Engineer: The target is a DUF1330 domain-containing protein: MPLTFLLIARLPEGGAEAFDAYEDAVLPLLAEYGGRLERRVRSLDNRTEAHLVGFPGEQEFEAYRNDPRRAEHAHLLDRSGAAVELLPVRDLTSRNPPSGR

The starting binder is a nanobody: QVQLQESGGGLEQPGGSLRLSCATSGVDLSKRDTGWYRQAPGKQRELVATFFRAGLTLYADFVEGRFTISRDNAKNTVYLQMNGLRPEDTAVYYCHADRWGAAGGGDWGYWGQGTQVTVSS

Backbone model:
């Protein structure tokens, strides 16, 4: 069953540089597990980042989380001080109002 | 010192039930994603269920509604209620708590020692 997650990261002042380095290293790995980074946004104050990420199923999601290349860069996440939360979510895009033309 | 200790495994007949417990210390489970994994001989470890810190749950497809994960924050303990047991559920069951919040998992989270579940054929 395909899965969608919302990731929210809260960054302390000064944490964005290390967090960026961490993400530059690990986000490219998503594709190896069929993962898709569907949307990535960051607040203008650099303190909050959100991702919508899809996976083909729960085992692909778990395999990505366990990839040792992510562990190799864990010190960058630690240095960033980021507080990260992951939520399984339902995509409600089909319920959006029609776009204007 | 983070410690996770599983208990509640044992021998059961098909269709039977078991309740696994994972008592933890050194980490506040209400602030972690936690979960159960299993590994049968000769197979890779696989996800059974996740309890996200906000209270949402996710189950592997093979669970088919038979298992329920829950968390008791006051006891710092996570449970797996296993109903409708089948011989293919025979495995060592491991408790896991992430180390890095949502970024952690697998080999770099906190793992228990495992508890054996055996379902007779």

What does the site look like?

Analyst: The target offers strand residues such as Leu3, Phe5 and Leu86, beside a helical surface carrying Glu58, Phe61, Glu62, Arg65, Asn66 and Arg70. The nanobody meets it with both CDR loops and framework. Numbering is sequential along each chain, with no antibody scheme applied. Every structure and binding effect here is predicted, and none is measured.

Engineer: The first round is Y59H/G104A. Binder Tyr59 in CDR2 grazes target Glu58, and the backbone of Gly104 in CDR3 hydrogen-bonds to target Arg65. What happens?

Analyst: The ranking is essentially unchanged, so the start remains the working design. His59 still grazes Glu58, while Ala104 only brushes Arg65 and Arg70. The lost hydrogen bond appears dispensable.

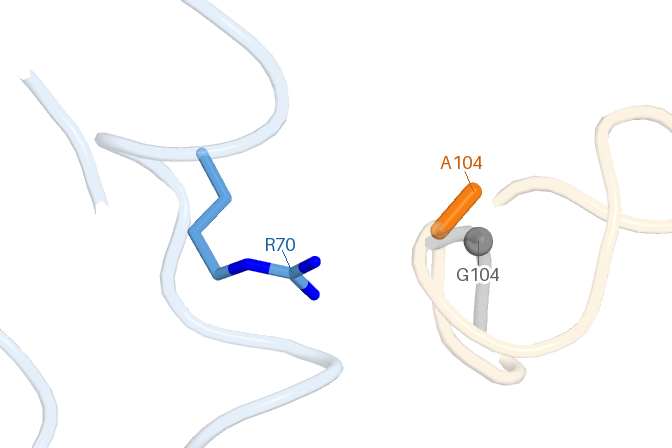
G104A near target Arg70, with the old side chain gray, the new one orange and the target's residues blue. The close-ups each come from a single predicted structure, whose polar contacts are dashed; the text counts only contacts that most of the models share.

Engineer: What about L58Q/W108I? Leu58 in CDR2 rests against target Leu3, and Trp108 in CDR3 against target Arg70, Ala71 and Ala74.

Analyst: It ranks far lower, with no reliable binding pose. One hydrophobic contact residue turns polar and another shrinks, so either could be responsible.

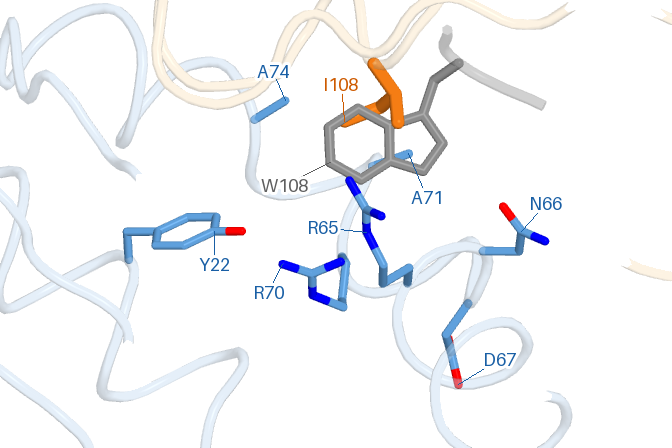
W108I overlaid on the earlier pose, near target Arg70, Ala71 and Ala74.

Engineer: Next is R53K/Y59F/G104K. Arg53 in CDR2 hydrogen-bonds to the backbone of target Val84 and lies against Glu85. Binder Tyr59 grazes Glu58, and Gly104 bonds to Arg65.

Analyst: The calculation shows no clear preference, and the working design stays. Lys53 reproduces both arginine contacts, as another long, positive donor can. Phe59 still grazes Glu58, and Lys104 just reaches target Asp78.

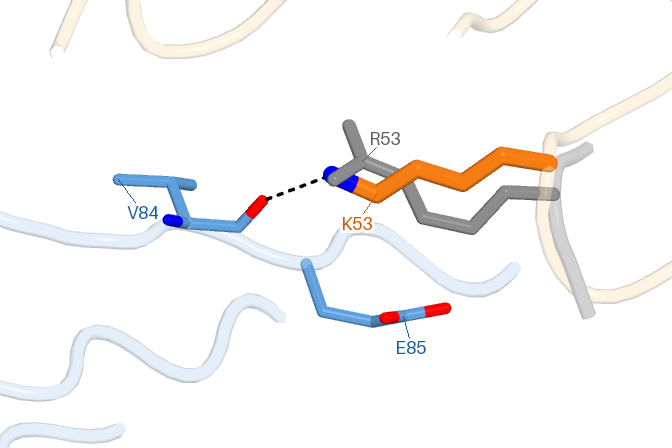
R53K beside target Val84 and Glu85.

Engineer: And L58K alone, replacing the leucine that sits on target Leu3?

Analyst: That is a large predicted loss, and the binder cannot be placed with confidence. This time position 58 is isolated. A charge is probably costly to bury against a hydrophobic strand.

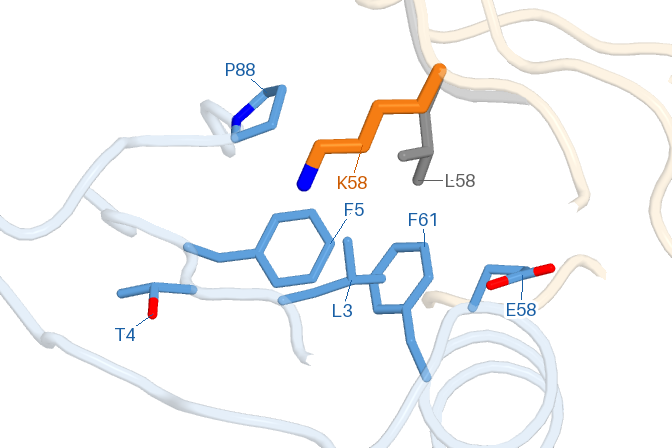
L58K overlaid on the earlier pose, near target Leu3, Phe5, Glu58 and Phe61.

Engineer: How does F52M/L58A/A103D fare? Phe52 in CDR2 contacts target Phe5, Leu86 and Pro88, Leu58 contacts Leu3, and the backbone of Ala103 in CDR3 bonds to target Arg70.

Analyst: The calculation strongly disfavors it, and no dependable pose emerges. Losing an aromatic ring and trimming the leucine may leave the hydrophobic patch poorly covered, though the new aspartate could also contribute.

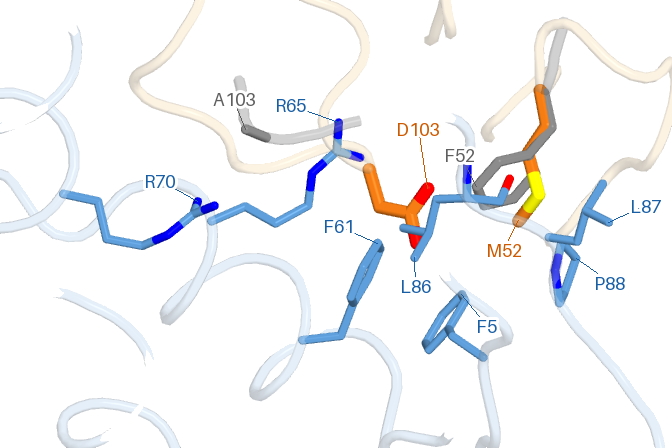
F52M/A103D overlaid on the earlier pose, near target Phe5, Arg70, Leu86 and Pro88.

Engineer: Take F52L/D98T. Phe52 covers that same patch, and Asp98 in CDR3 forms a salt bridge with target Arg65.

Analyst: This pair ranks much lower, again without a trustworthy pose. Leucine lacks phenylalanine's broad face, and threonine cannot form the salt bridge. Both changes at 52 come with other mutations, so the case for the ring is only suggestive.

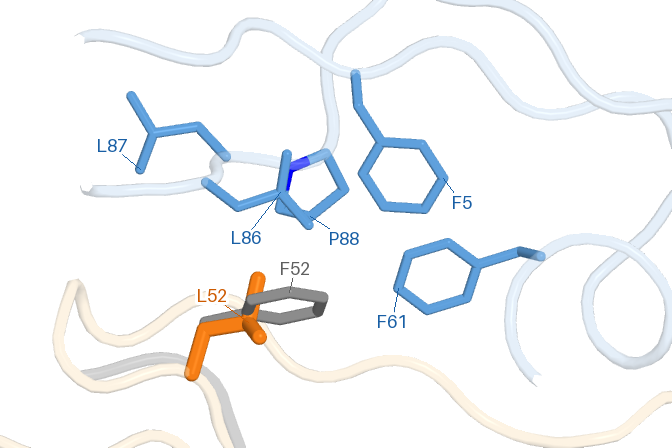
F52L overlaid on the earlier pose, near target Phe5, Leu86 and Pro88.

Engineer: What of A54S/D98Y? Ala54 in CDR2 skims target Glu85 and Leu87, and Asp98 pairs with Arg65.

Analyst: It ranks higher and becomes the working design. Ser54 skims the same residues, while Tyr98 hydrogen-bonds to target Glu62 and lies against Arg65. Elsewhere, binder Asp33 settles against Arg65, Tyr37 bonds to Asn66 and Leu47 meets Glu58. Tyrosine's ring and hydroxyl plausibly outweigh the salt bridge, although the serine's share is unresolved.

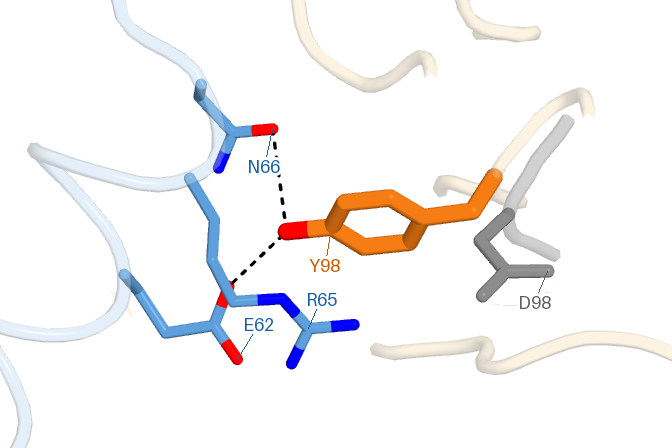
D98Y among target Glu62, Arg65 and Asn66.

Engineer: Now L58K on this background, where Leu58 touches target Leu3, Phe5, Glu58 and Phe61?

Analyst: The predicted loss is large, and the pose is uncertain. Lysine might seem a partner for Glu58, but the other three neighbors are hydrophobic and probably dominate.

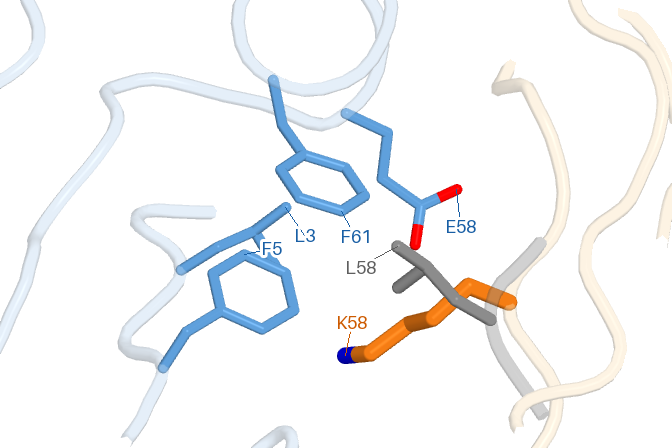
L58K among target Leu3, Phe5, Glu58 and Phe61.

Engineer: Consider R53G/Y98G. Arg53 bonds to the backbone of target Val84, while Tyr98 engages Glu62 and Arg65.

Analyst: It is heavily disfavored by the calculation. Neither glycine keeps a stable contact. Binder Tyr37 and Thr50 lose their hydrogen bonds to Asn66 and Glu62, and Leu58 leaves Glu58. Removing both side chains seems to loosen their surroundings too.

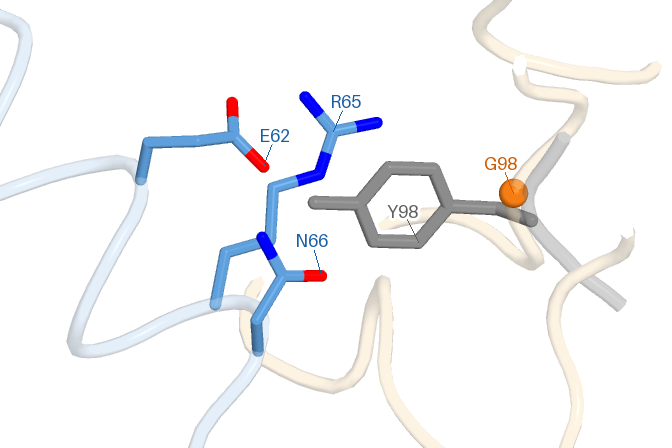
Y98G near target Glu62, Arg65 and Asn66.

Engineer: What does W108F do? Trp108 now lies on target Ala71 and Ala74.

Analyst: It ranks about level and is not kept. Phe108 has no persistent contact. The backbone of binder Gly104 gains a bond to Arg70, while the Thr50 bond to Glu62 and the Leu58 contact with Glu58 disappear. The large ring appears unnecessary.

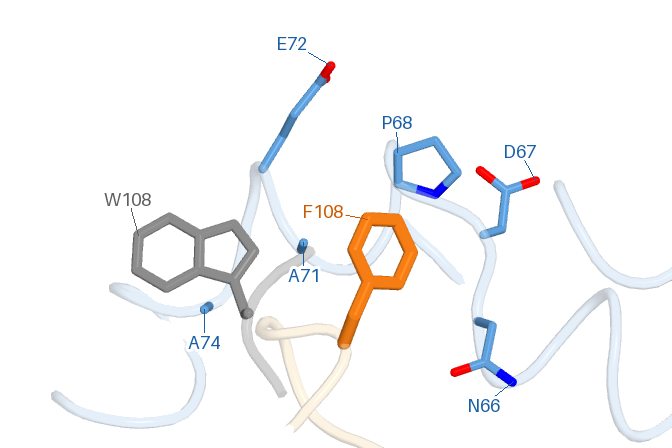
W108F near target Ala71 and Ala74.

Engineer: Then Y98D/G105A/G106S, all in CDR3. Tyr98 engages target Glu62 and Arg65, Gly105 brushes Ala71, and Gly106 has no regular partner.

Analyst: The result is a predicted loss. Asp98 merely grazes Arg65 without recovering its salt bridge, Ala105 brushes target Asp78, and Ser106 stays free. Binder Tyr37 and Thr50 again lose those bonds, and Leu58 leaves Phe61. The missing tyrosine is a likely cause, though replacing glycines may also constrain the loop.

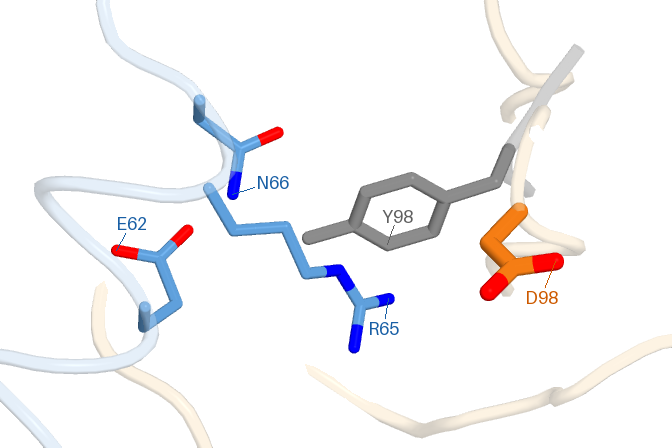
Y98D near target Glu62, Arg65 and Asn66.

Engineer: How about R53L/Y98V/D107N? Arg53 bonds to target Val84, Tyr98 engages Glu62 and Arg65, and Asp107 in CDR3 skims Ala71.

Analyst: That combination ranks lower. Leu53 rests on target Glu85 without the hydrogen bond, Val98 hardly reaches Arg65, and Asn107 has no lasting contact. The same Tyr37 and Thr50 bonds go, along with binder Leu47's contact with Glu58. Hydrophobic side chains apparently cannot replace the two donors, though the effects are entangled.

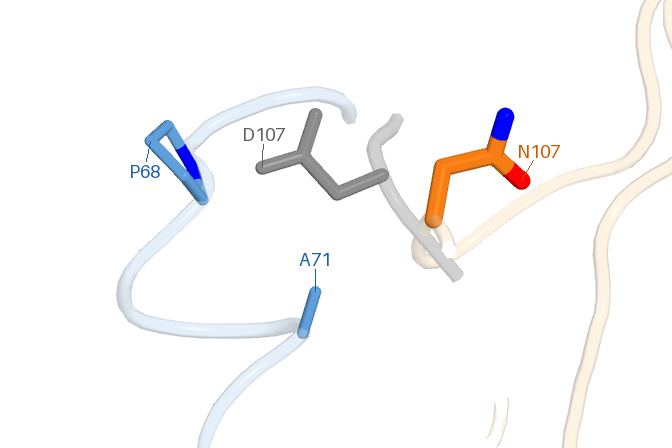
D107N near target Pro68 and Ala71.

Engineer: And Y98N by itself, changing the residue that meets target Glu62 and Arg65?

Analyst: The calculation disfavors it. Asn98 only brushes Arg65, and binder Leu58 loses Glu58. This isolates position 98 and suggests that polarity is insufficient without tyrosine's reach and flat surface.

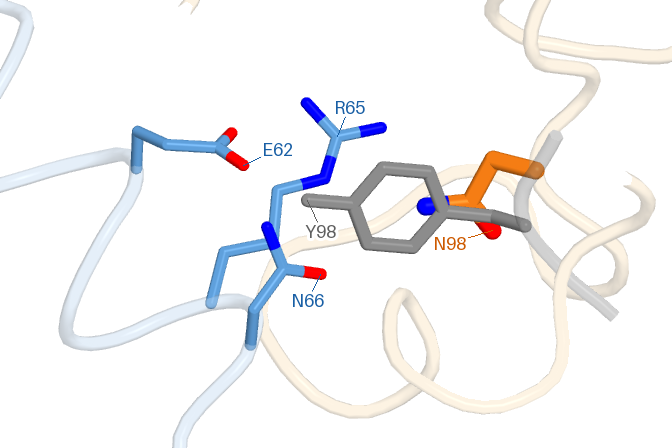
Y98N near target Glu62, Arg65 and Asn66.

Engineer: Next comes D33T/L58F/Y59L. Asp33 in CDR1 lies against target Arg65 in a salt bridge, Leu58 touches Leu3, Phe5, Glu58 and Phe61, and Tyr59 grazes Glu58.

Analyst: It ranks far lower and yields no convincing pose. Phenylalanine may crowd the space that leucine fits, but the removed salt bridge is an equally plausible cause.

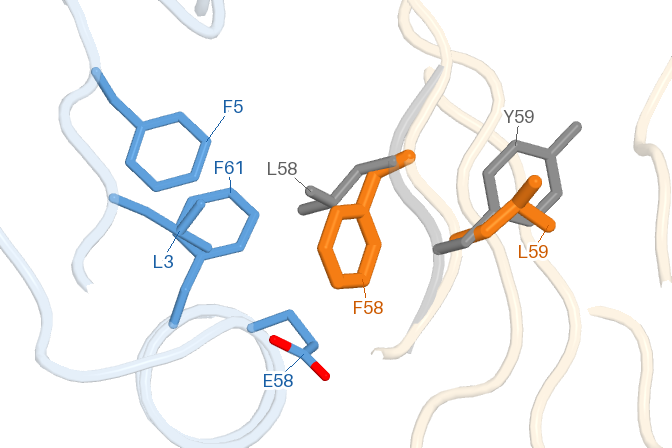
L58F/Y59L overlaid on the earlier pose, near target Leu3, Phe5, Glu58 and Phe61.

Engineer: What about K31S/W108I/G109S? Lys31 in CDR1 and Gly109 in CDR3 have no stable contacts, and Trp108 lies on target Ala71 and Ala74.

Analyst: A large predicted gain makes this the working design. Ser31 stays free, Ile108 rests on Ala74, and Ser109 brushes target Asn66. The pose shifts: binder Tyr98 trades its Glu62 bond for bonds to Arg70 and the backbone of Arg65, and Thr50 also bonds to Arg65. Binder Asp33 packs less closely with Arg65, and Leu58 leaves Phe5.

The gain may come from this reseating, with no single mutation creditable. Since Ile108 is accommodated here, L58Q looks the likelier problem in the second round, although the backgrounds differ.

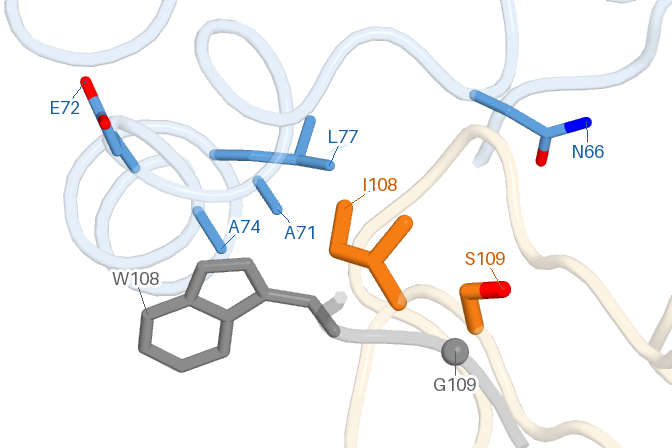
W108I/G109S near target Asn66, Ala71 and Ala74.

Engineer: Take H96Y/S109N in CDR3. His96 hydrogen-bonds to target Asn66, which Ser109 brushes.

Analyst: The design ranks much lower. Tyr96 finds no consistent partner, although Asn109 bonds to Asn66 and binder Trp100 reaches target Leu7. Binder Thr50 loses its Arg65 bond, and Ala102 leaves Asp78 and Gly81. The bulkier tyrosine may displace the loop, but the asparagine cannot be cleared.

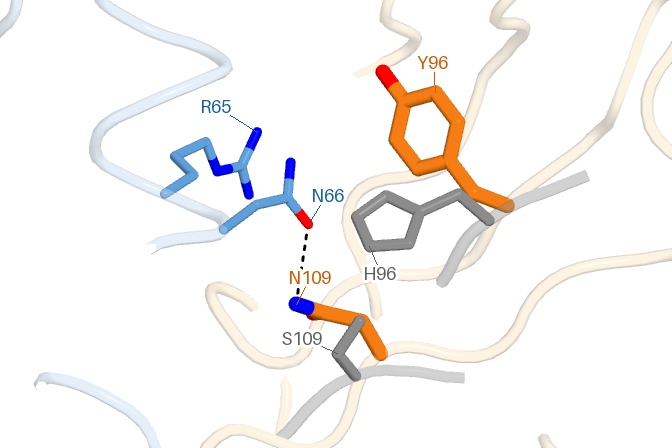
H96Y/S109N near target Arg65 and Asn66.

Engineer: And G104R, where the CDR3 glycine now has no stable contact?

Analyst: The calculation favors it, and it is carried forward. Arg104 has no stable contact either, but binder Ala102 gains target Ala82 and the backbone of Ala103 bonds to Asp78. The effect seems indirect, perhaps through loop shape. Alanine and lysine here accompanied no change earlier, in other combinations and another pose, so the contacts offer no simple rule.

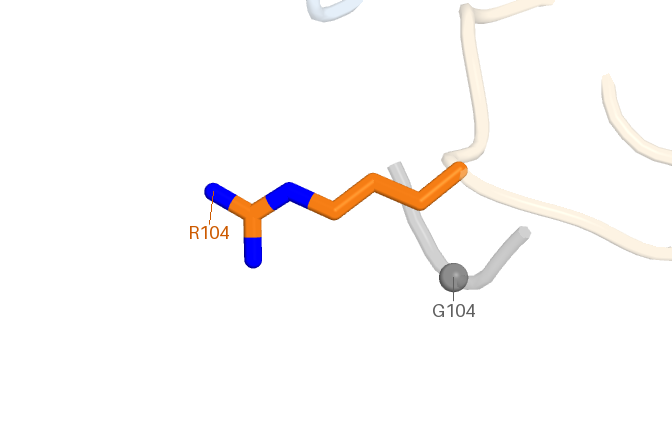
G104R with the old binder overlaid on the new pose, and no target residue close enough to draw.

Engineer: Which design is best overall?

Analyst: The one carrying K31S/A54S/D98Y/G104R/W108I/G109S, which ranks far higher than the start and has a confidently predicted interface: QVQLQESGGGLEQPGGSLRLSCATSGVDLSSRDTGWYRQAPGKQRELVATFFRSGLTLYADFVEGRFTISRDNAKNTVYLQMNGLRPEDTAVYYCHAYRWGAARGGDISYWGQGTQVTVSS

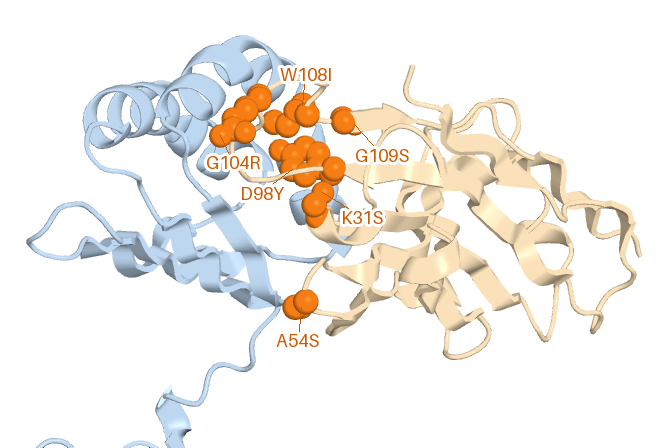
The final complex, with the target pale blue, the binder pale orange and side chains that differ from the start as orange spheres.

Engineer: So what does this target want from a binder?

Analyst: The predictions favor hydrophobic cover for the target's Leu3, Phe5, Phe61 and Pro88, supplied by binder Leu58 and probably Phe52. Around target Glu62, Arg65, Asn66 and Arg70, they favor a hydrogen-bond network built on tyrosine at 98, with binder Tyr37, Thr50 and His96, plus a salt bridge from Asp33.

Binder Trp100 spans the helical and strand surfaces, Arg99 pairs with target Asp78, and small Ala102 nestles against Leu77, Gly81 and Ala82, though these three are never varied. Isoleucine suffices at binder position 108, position 59 appears tolerant, and arginine at 104 is favored despite lacking a direct contact.

The clearest things to avoid are lysine at 58 and a short side chain at 98. Other replacements of Leu58, and changes to Phe52, Asp33 or His96, also accompany large predicted losses, but only in combination with other mutations.